# Fitting a minibinder to a DUF2383 protein

The surface this binder covers is a mostly helical face of a DUF2383 domain-containing protein from Thiocapsa sp. Alanines, threonines and a methionine run along its middle, with charged residues and a loop at its margins. The binder is a 90-residue miniprotein.

Target sequence: MTDPADATEALVTLQTRLIDAGEGYAEGAKRAKRADDPTMTRILQELRALHTTHAATLSATLMARGVEPDADGSFLQHIHKAVISVRSALGALGESAMPGVRDGEERFLSLYDDTLNLASSDAEVVALLETQRREVSEAIDLMRAIEAAVG

Starting binder: LLLAALASSSKFGKILRAFLRLAESVPPDTAEEIERAMEAFVEEVEEAAEEEEDDDDADLFTDGDARATQRLVNSAARIMARYRRRRRRR

Structure prediction before any mutation:
């Protein structure tokens, strides 16, 4: 039987990671636009929107269940940017960053799976997480298709 | 206004439906506070979209939209924290 405190901690961690990814993709999209890479710009903008939307809908669902996102705003609490390394992939090598972005999203699938294992006793949370995971998997499939088309 | 946004299949519609479910989980006074935050979100997002119209895009999910989303989440969290404090005093 899963400890409810472990499930809550995993859900809040997932929420934080989703927020950080959205911020990282926003920065990455700006860099891709400056580099005149319209395909990467569009993908990063969509991933930004996807993760930010996922974070907000998860937040509402957790609040309905009495889960507070941050205890009290501490002046020391800073949102760590979990930087998906889009900057270095776009700027340092001059090569496509799509495989690196896809790998980052595959790590999100693992995070969703870990969170699902811990939260499996709440059917409504499970349904939400499964929907969000599916949307990430669809984004991964799209990125793979784009990679295959350009060779 | 709010009803049209709730019917949308857009990302904003998904956000609003999640917060409507939150509003349905609390008494009417608290629900009204959450709904006012939702209306402010819609206005803020519509304002940001108008500023972006001179560009072709598409997208959709600007820095302004992200800020509006964060304000909605933060407002709802404060409303819920106050609601739960009142319940504890009973």
């Amino acid at each position: 039987m899963t400890d409810p405190a472990d499930a809550t901690e995993a859900l809040v961690t997932l929420q934080t990671r989703l927020i950080d990814a959205g911020e990282g993709y926003a920065e990455g999209a700006k860099r891709a636009k400056r580099a005149d890479d319209p395909t990467m710009t569009r993908i990063l903008q969509e991933l930004r929107a996807l993760h930010t939307t996922h974070a907000a809908t998860l937040s509402a669902t957790l609040m309905a269940r009495g889960v507070e996102p941050d205890a009290d705003g501490s002046f020391l609490q800073h949102i760590h940017k979990a930087v998906i390394s889009v900057r270095s992939a776009l700027g340092a090598l001059g090569e496509s960053a799509m495989p690196g972005v896809r790998d980052g999203e595959e790590r999100f699938l693992s995070l969703y799976d870990d969170t699902l294992n811990l939260a499996s006793s709440d059917a409504e949370v499970v349904a939400l997480l499964e929907t969000q995971r599916r949307e990430v998997s669809e984004a991964i499939d799209l990125m793979r298709a784009i990679e295959a088309a350009v060779g | 206004l709010l009803l049209a946004a709730l019917a949308s299949s857009s990302k904003f519609g998904k956000i609003l439906r999640a917060f409507l479910r939150l509003a349905e989980s609390v008494p009417p006074d608290t629900a009204e506070e959450i709904e006012r935050a939702m209306e402010a979100f819609v206005e803020e997002v519509e304002e940001a979209a108008e500023e972006e119209e001179d560009d072709d895009d598409a997208d959709l999910f600007t820095d302004g939209d992200a800020r509006a989303t964060q304000r909605l989440v933060n407002s709802a969290a404060r409303i819920m924290a106050r609601y739960r404090r009142r319940r504890r005093r009973r």

All structures and binding outcomes here are computed, and none has been measured.

Each variant is compared with the parent, the best design so far. Replaced residues always belong to the binder, and the residues they touch belong to the target.

## Variant 1

The binder's loop residue Phe61 rests on Ala49 and Thr52. In helix 4, Ala77 grazes Met63 and Pro69, while Ala81 has no steady partner. What does F61L + A77F + A81T do?

Result: The calculation disfavors it, so the starting design remains the parent. Phe77 reaches the target's Met63, Pro69 and Leu76, but Leu61 and Thr81 make no lasting contact. Losing the ring at 61 may outweigh the new packing.

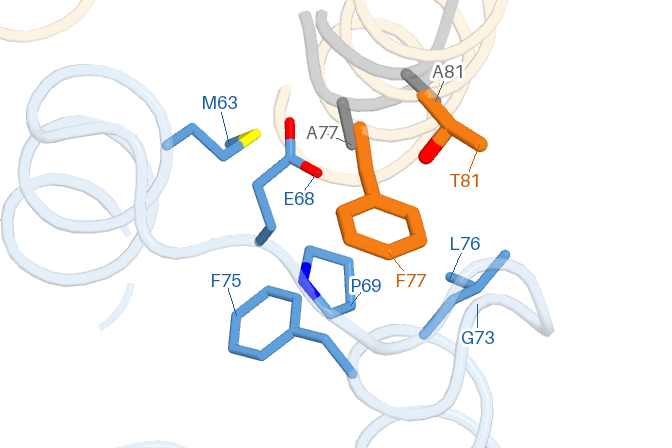
A77F and A81T near target Met63, Glu68, Pro69 and Leu76, with old side chains gray, new ones orange and target residues blue. In every panel, a dashed line is a polar contact in that particular model; the text follows the consensus of the predictions, so the two can differ.

## Variant 2

On helix 2, Lys14 forms a salt bridge with Glu135 and Phe19 covers Ala60 and Met63. Loop residue Asp59 brushes Gln45. How does K14H + F19K + D59Q fare?

Result: It is expected to hurt badly, and no reliable complex emerges. Putting a charge on a nonpolar patch while weakening an ion pair is a plausible cause.

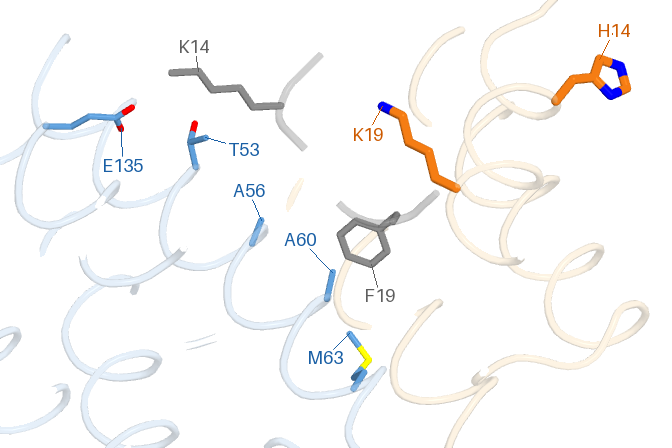
F19K and K14H laid onto the parent's pose, near target Ala60, Met63 and Glu135.

## Variant 3

Ile15 lies against Thr53 and Ala56, Phe61 against Ala49 and Thr52, Ala76 against Met63, and Arg84 against Gly66 and Glu68. What follows from I15G + F61L + A76S + R84M?

Result: The calculation strongly disfavors the set and cannot place the binder with confidence. Glycine removes a nonpolar side chain and tends to loosen helices, though any of the replacements could contribute.

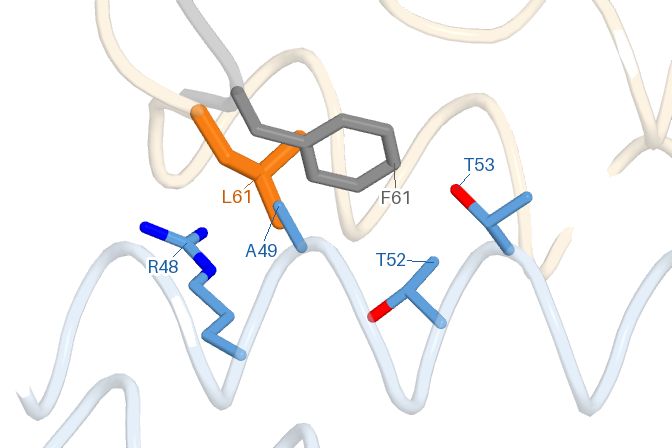
F61L beside target Arg48, Ala49, Thr52 and Thr53.

## Variant 4

Leu22 touches Met63 and Ala64, and Ala76 also meets Met63. Asp63 pairs with Lys30 and Arg48, while Asp55 has no regular partner. Is L22F + D55E + D63E + A76F favored?

Result: No, it is heavily disfavored, and its docking is uncertain. Two added rings may crowd the target's Met63.

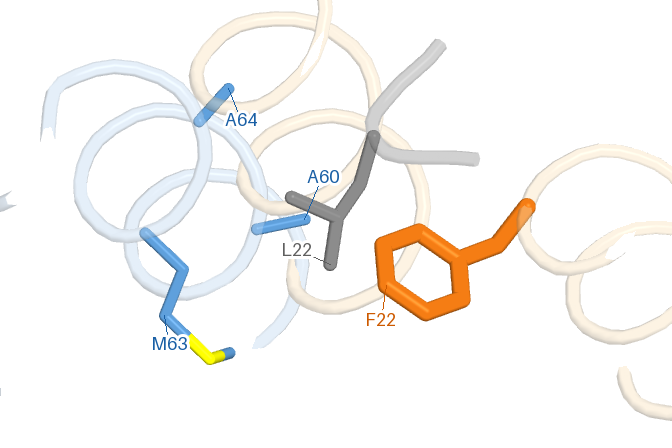
L22F overlaid on the parent's pose, with target Ala60, Met63 and Ala64.

## Variant 5

Ala18 sits on Thr57, Val73 on Ala56, and Phe61 on Ala49 and Thr52. What is expected of A18N + F61Q + V73L?

Result: It is expected to hurt greatly, with no dependable binding position. Polar amides probably substitute poorly for nonpolar groups here, and leucine may be too long at 73.

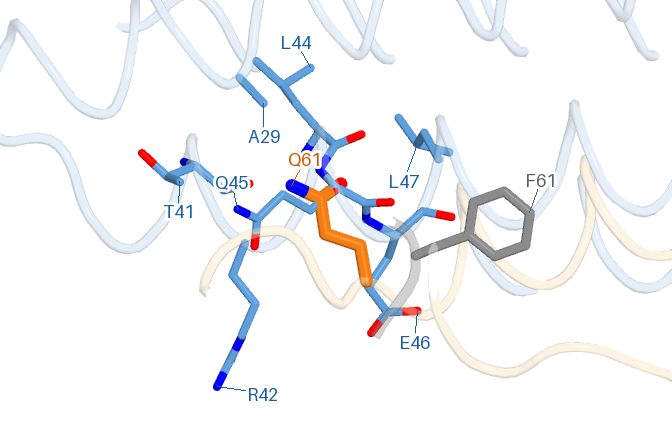
F61Q laid onto the parent's pose, with target Arg42, Gln45 and Glu46 among the residues drawn.

## Variant 6

Ala18 meets Thr57, Phe19 covers Ala60 and Met63, and Ala77 skims Met63 and Pro69. How does A18F + F19L + A77G compare?

Result: The calculation disfavors it by a wide margin and gives no trustworthy arrangement. Moving the ring one position along helix 2 may spoil the fit, while glycine could destabilize helix 4.

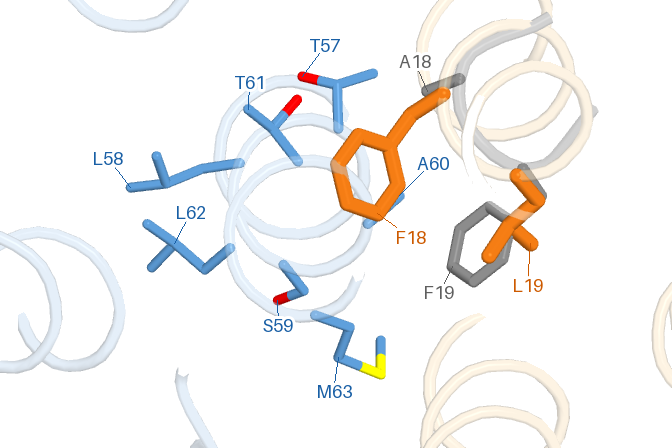
A18F and F19L superimposed on the parent's pose, near target Thr57, Ala60 and Met63.

## Variant 7

Lys14 pairs with Glu135, Asp63 pairs with Lys30 and Arg48, and Ala76 leans on Met63. What happens with K14T + D63E + A76F?

Result: These replacements are expected to hurt considerably. Thr14 touches Thr57 in place of the salt bridge, Glu63 keeps only Arg48, and Phe76 stays on Met63. The binder's Leu60 gains Arg42, but its Lys11 and Met80 lose their packing. Broken ion pairs and a bulky ring at 76 could both be responsible.

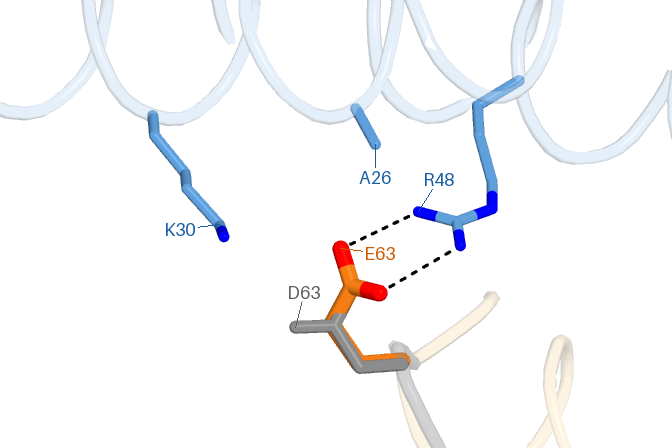
D63E with target Ala26, Lys30 and Arg48.

## Variant 8

Lys14 pairs with Glu135, Ile15 rests on Thr53 and Ala56, Leu22 on Met63 and Ala64, and Asp59 grazes Gln45. Does K14N + I15K + L22V + D59E help?

Result: It is strongly disfavored, and the binder's placement is unreliable. A lysine at 15 would bring charge into a nonpolar contact, one of several possible costs.

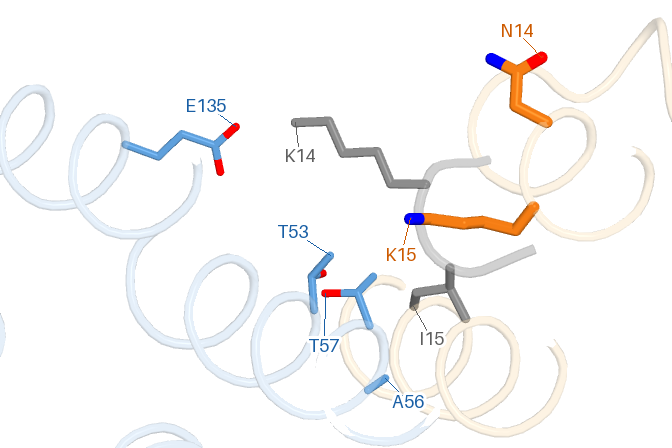
I15K and K14N laid onto the parent's pose, near target Thr53, Ala56 and Glu135.

## Variant 9

Loop residue Lys11 lies along Ala49 and Thr53, and Phe61 on Ala49 and Thr52. Ala66 skims Arg48, and Arg84 meets Gly66 and Glu68. What does K11E + F61L + A66G + R84Q bring?

Result: The combination is expected to hurt severely. Glu11 keeps Thr53 but approaches the target's Glu135, suggesting repulsion. Gly66 and Gln84 make only glancing contacts. Leu61 retains the old ring's partners this time, so leucine can reach that spot.

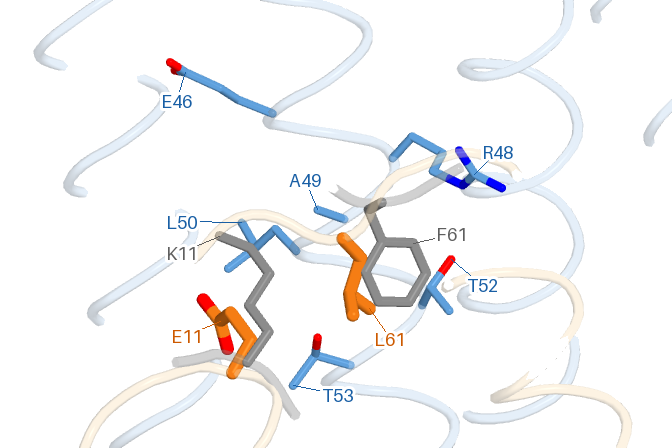
F61L and K11E near target Ala49, Thr52 and Thr53.

## Variant 10

Lys11 touches Ala49 and Thr53, Ala18 touches Thr57, Phe61 covers Ala49 and Thr52, and Ala66 brushes Arg48. How is K11A + A18M + F61I + A66L judged?

Result: The calculation disfavors it. Ala11 keeps only Thr53, yet Met18 adds Ala60, Leu66 reaches Thr52, and Ile61 holds the old partners while gaining a backbone hydrogen bond with Arg48. These contacts do not explain the decline.

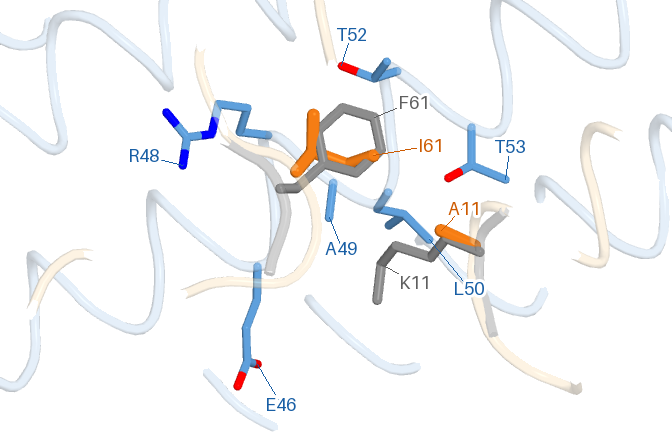
F61I and K11A beside target Arg48, Ala49, Thr52 and Thr53.

## Variant 11

Along helix 4, Ala76 rests on Met63, Ala77 skims Met63 and Pro69, and Arg84 meets Gly66 and Glu68. What comes of A76G + A77V + R84L?

Result: It is expected to hurt a great deal, leaving no credible docked structure. Glycine and valine both suit helices less well than alanine, and leucine gives up a positive charge near the target's Glu68.

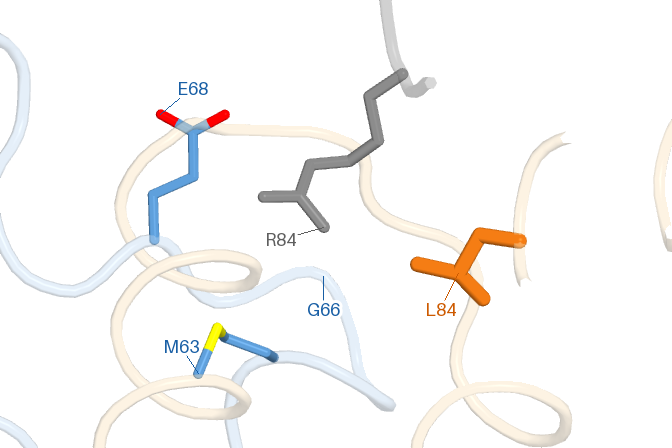
R84L overlaid on the parent's pose, with target Met63, Gly66 and Glu68.

## Variant 12

Phe19 covers Ala60 and Met63, Ser25 grazes Ala64, and Met80 lies against Met63. Is F19L + S25Y + M80Y favored?

Result: It is sharply disfavored. Tyr25 settles on Ala64, but Leu19 keeps only Ala60, and Tyr80 merely brushes Met63 and the adjacent loop. The binder's Ala76 also leaves Met63, and its Ala18 leaves Thr57. New contacts elsewhere apparently cannot make up for this loosened center.

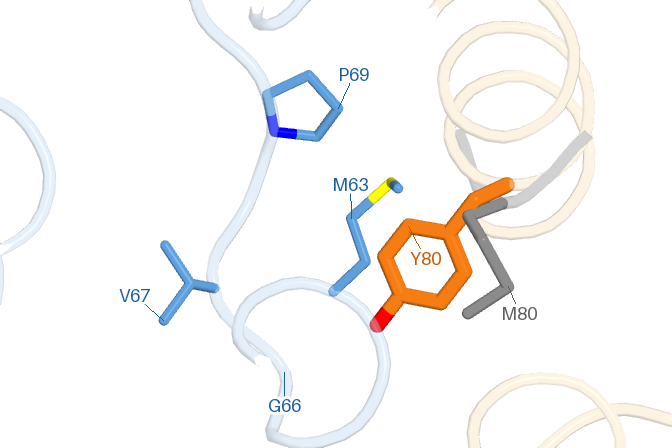
M80Y near target Met63, Gly66, Val67 and Pro69.

## Variant 13

Asp59 brushes Gln45, while loop residues Ser10 and Leu60 and helix 4's Ala81 have no steady partners. What does S10P + D59L + L60V + A81R do?

Result: The calculation favors it, and it becomes the parent. Arg81 forms a salt bridge with Glu68 and Val60 rests on Gln45, while Pro10 and Leu59 make no lasting contact. The binder's Asp57 now pairs with Arg42 and its Lys14 touches Thr53, although its Lys11 leaves Ala49 and Thr53. Better charge matching at the margins may contribute, but no replacement is tested alone.

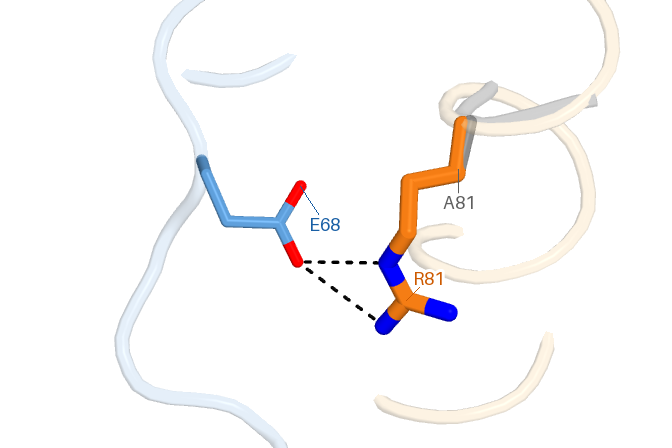
A81R with target Glu68.

## Variant 14

In the new parent, Leu22 touches Met63 and Ala64. Asn74 skims Ala71 and Asp72, and Ala77 skims Met63, Glu68 and Pro69. How does L22A + N74D + A77L fare?

Result: This variant is expected to hurt. Ala22 meets Ala60 and Ala64 but misses Met63, Leu77 rests on Pro69, and Asp74 only grazes the target's Phe75 and Leu76. Thinner cover for Met63 and an acid near the target's Asp72 are both plausible costs.

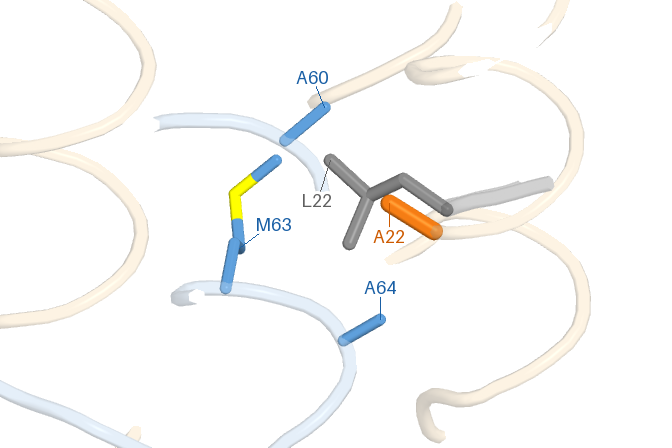
L22A beside target Ala60, Met63 and Ala64.

## Variant 15

Thr62 and Ala66 lightly touch Arg48, and Thr69 lightly touches Thr52 and Ala56. What is expected of T62D + A66Y + T69F?

Result: The calculation strongly disfavors it. Asp62 still only grazes Arg48. Tyr66 hydrogen-bonds to Glu23 and the backbone of Ile19 and leans on Arg48 and Thr52, while Phe69 also meets Thr52. The added contacts leave the loss unexplained, though two rings might strain the fit.

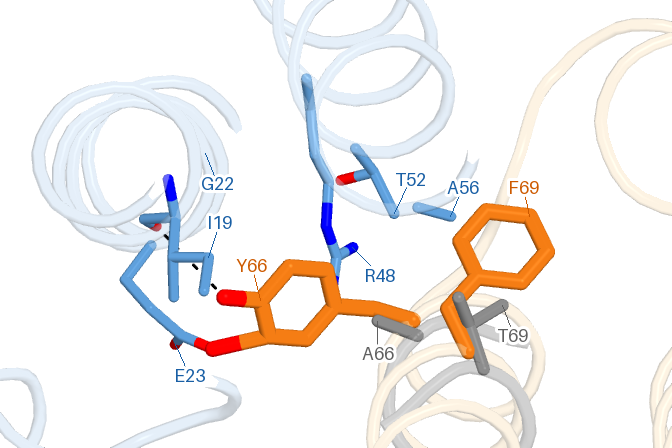
A66Y and T69F near target Ile19, Glu23, Arg48 and Thr52.

## Variant 16

Asn74 brushes Ala71 and Asp72. Arg81 and Arg84 form salt bridges with Glu68, and Arg84 also touches Gly66. What follows from N74F + R81Y + R84N?

Result: It is expected to make little difference, and the parent is kept. Tyr81 has no steady partner, Asn84 just skims Glu68, and Phe74 finds the target's His80. Either that new packing offsets the lost salt bridges, or they contribute only modestly.

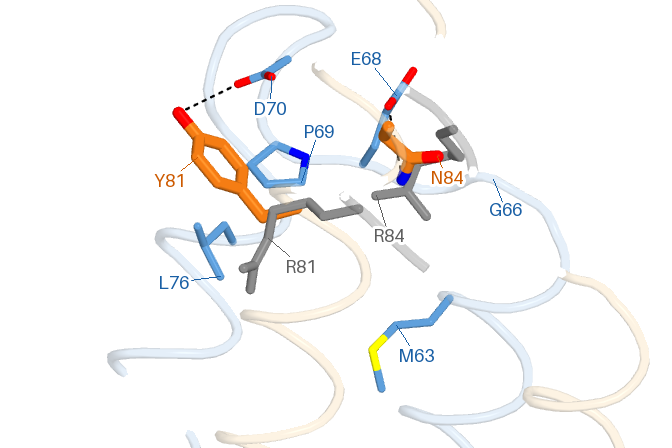
R81Y and R84N near target Gly66, Glu68 and Pro69.

## Variant 17

Loop residue Ser9 has no regular partner, Thr69 grazes Thr52 and Ala56, and Asn74 grazes Ala71 and Asp72. How does S9M + T69V + N74R compare?

Result: It is expected to help and takes over as parent. Val69 sits against Thr52, Arg74 pairs with Asp72, and the binder's Ala77 settles on Pro69. Met9 makes no lasting contact. Valine resembles threonine in shape but is nonpolar, which may improve packing without crowding, while arginine complements the acidic loop. Their separate shares are unknown.

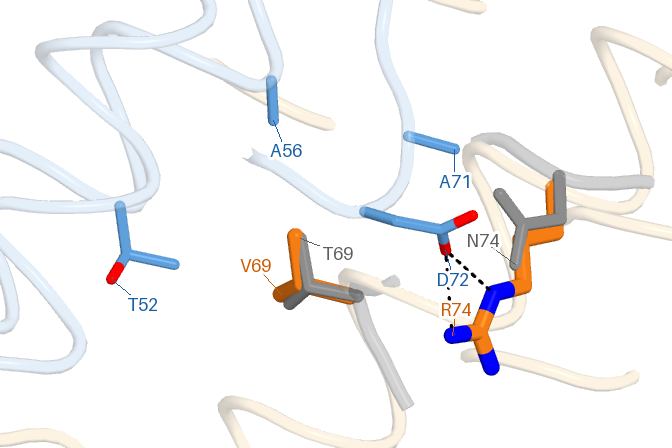
N74R and T69V with target Thr52, Ala56, Ala71 and Asp72.

## Variant 18

Phe61 covers Ala49 and Thr52, Val69 meets Thr52, and Val73 rests on Ala56 and Ala71. What happens with F61Y + V69L + V73A?

Result: The set is heavily disfavored, and the parent stands. Tyr61 adds hydrogen bonds with Arg48 and Thr53, and Leu69 extends to Ala56, but Ala73 only skims Met63 and Ala71. The binder's Leu59 and Val60 leave Glu46 and Gln45, and its Gln70 loses a hydrogen bond to Ala71's backbone. Redistributing bulk may unseat both loop and helix.

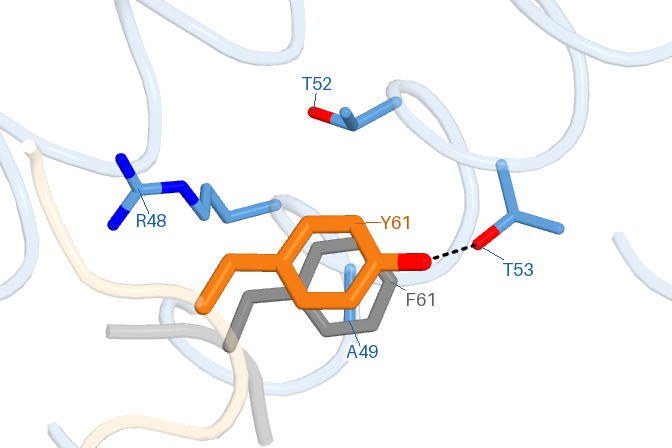
F61Y beside target Arg48, Ala49, Thr52 and Thr53.

## What this target wants from a binder

The best design is variant 17, which carries S9M + S10P + D59L + L60V + T69V + N74R + A81R. The calculation favors it over the start and models its interface with confidence.

Final binder: LLLAALASMPKFGKILRAFLRLAESVPPDTAEEIERAMEAFVEEVEEAAEEEEDDDDALVFTDGDARAVQRLVRSAARIMRRYRRRRRRR

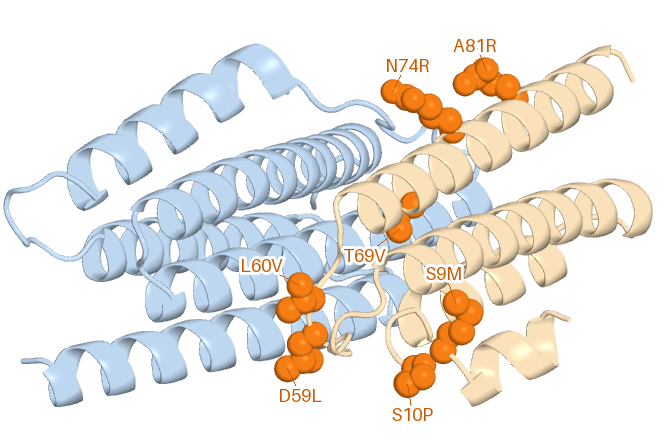
The whole final complex, with the target pale blue, the binder pale orange and side chains that differ from the start as orange spheres.

Because replacements always came in groups, advice on single positions is inferred. The predictions favor a closely fitted nonpolar center. The binder's Ile15 and Ala18 cover the target's Thr53, Ala56 and Thr57, while its Phe19, Leu22, small Ala76 and flexible Met80 surround the target's Met63. Phenylalanine at binder position 61 suits Ala49 and Thr52, and valines at 69 and 73 suit Thr52 and Ala56.

At the margins, the predictions favor complementary charge: binder Lys14 for Glu135, Asp57 for Arg42, Asp63 for Lys30 and Arg48, and Arg74 for Asp72. The binder's Arg81 and Arg84 pair with Glu68 but appear more replaceable.

The calculation disfavors variants that put charged or polar groups in the center, glycine in the helices, rings at binder positions 18, 66, 69 or 76, or an acid near the target's Glu135 or Asp72. Extra contacts alone do not ensure better predicted binding.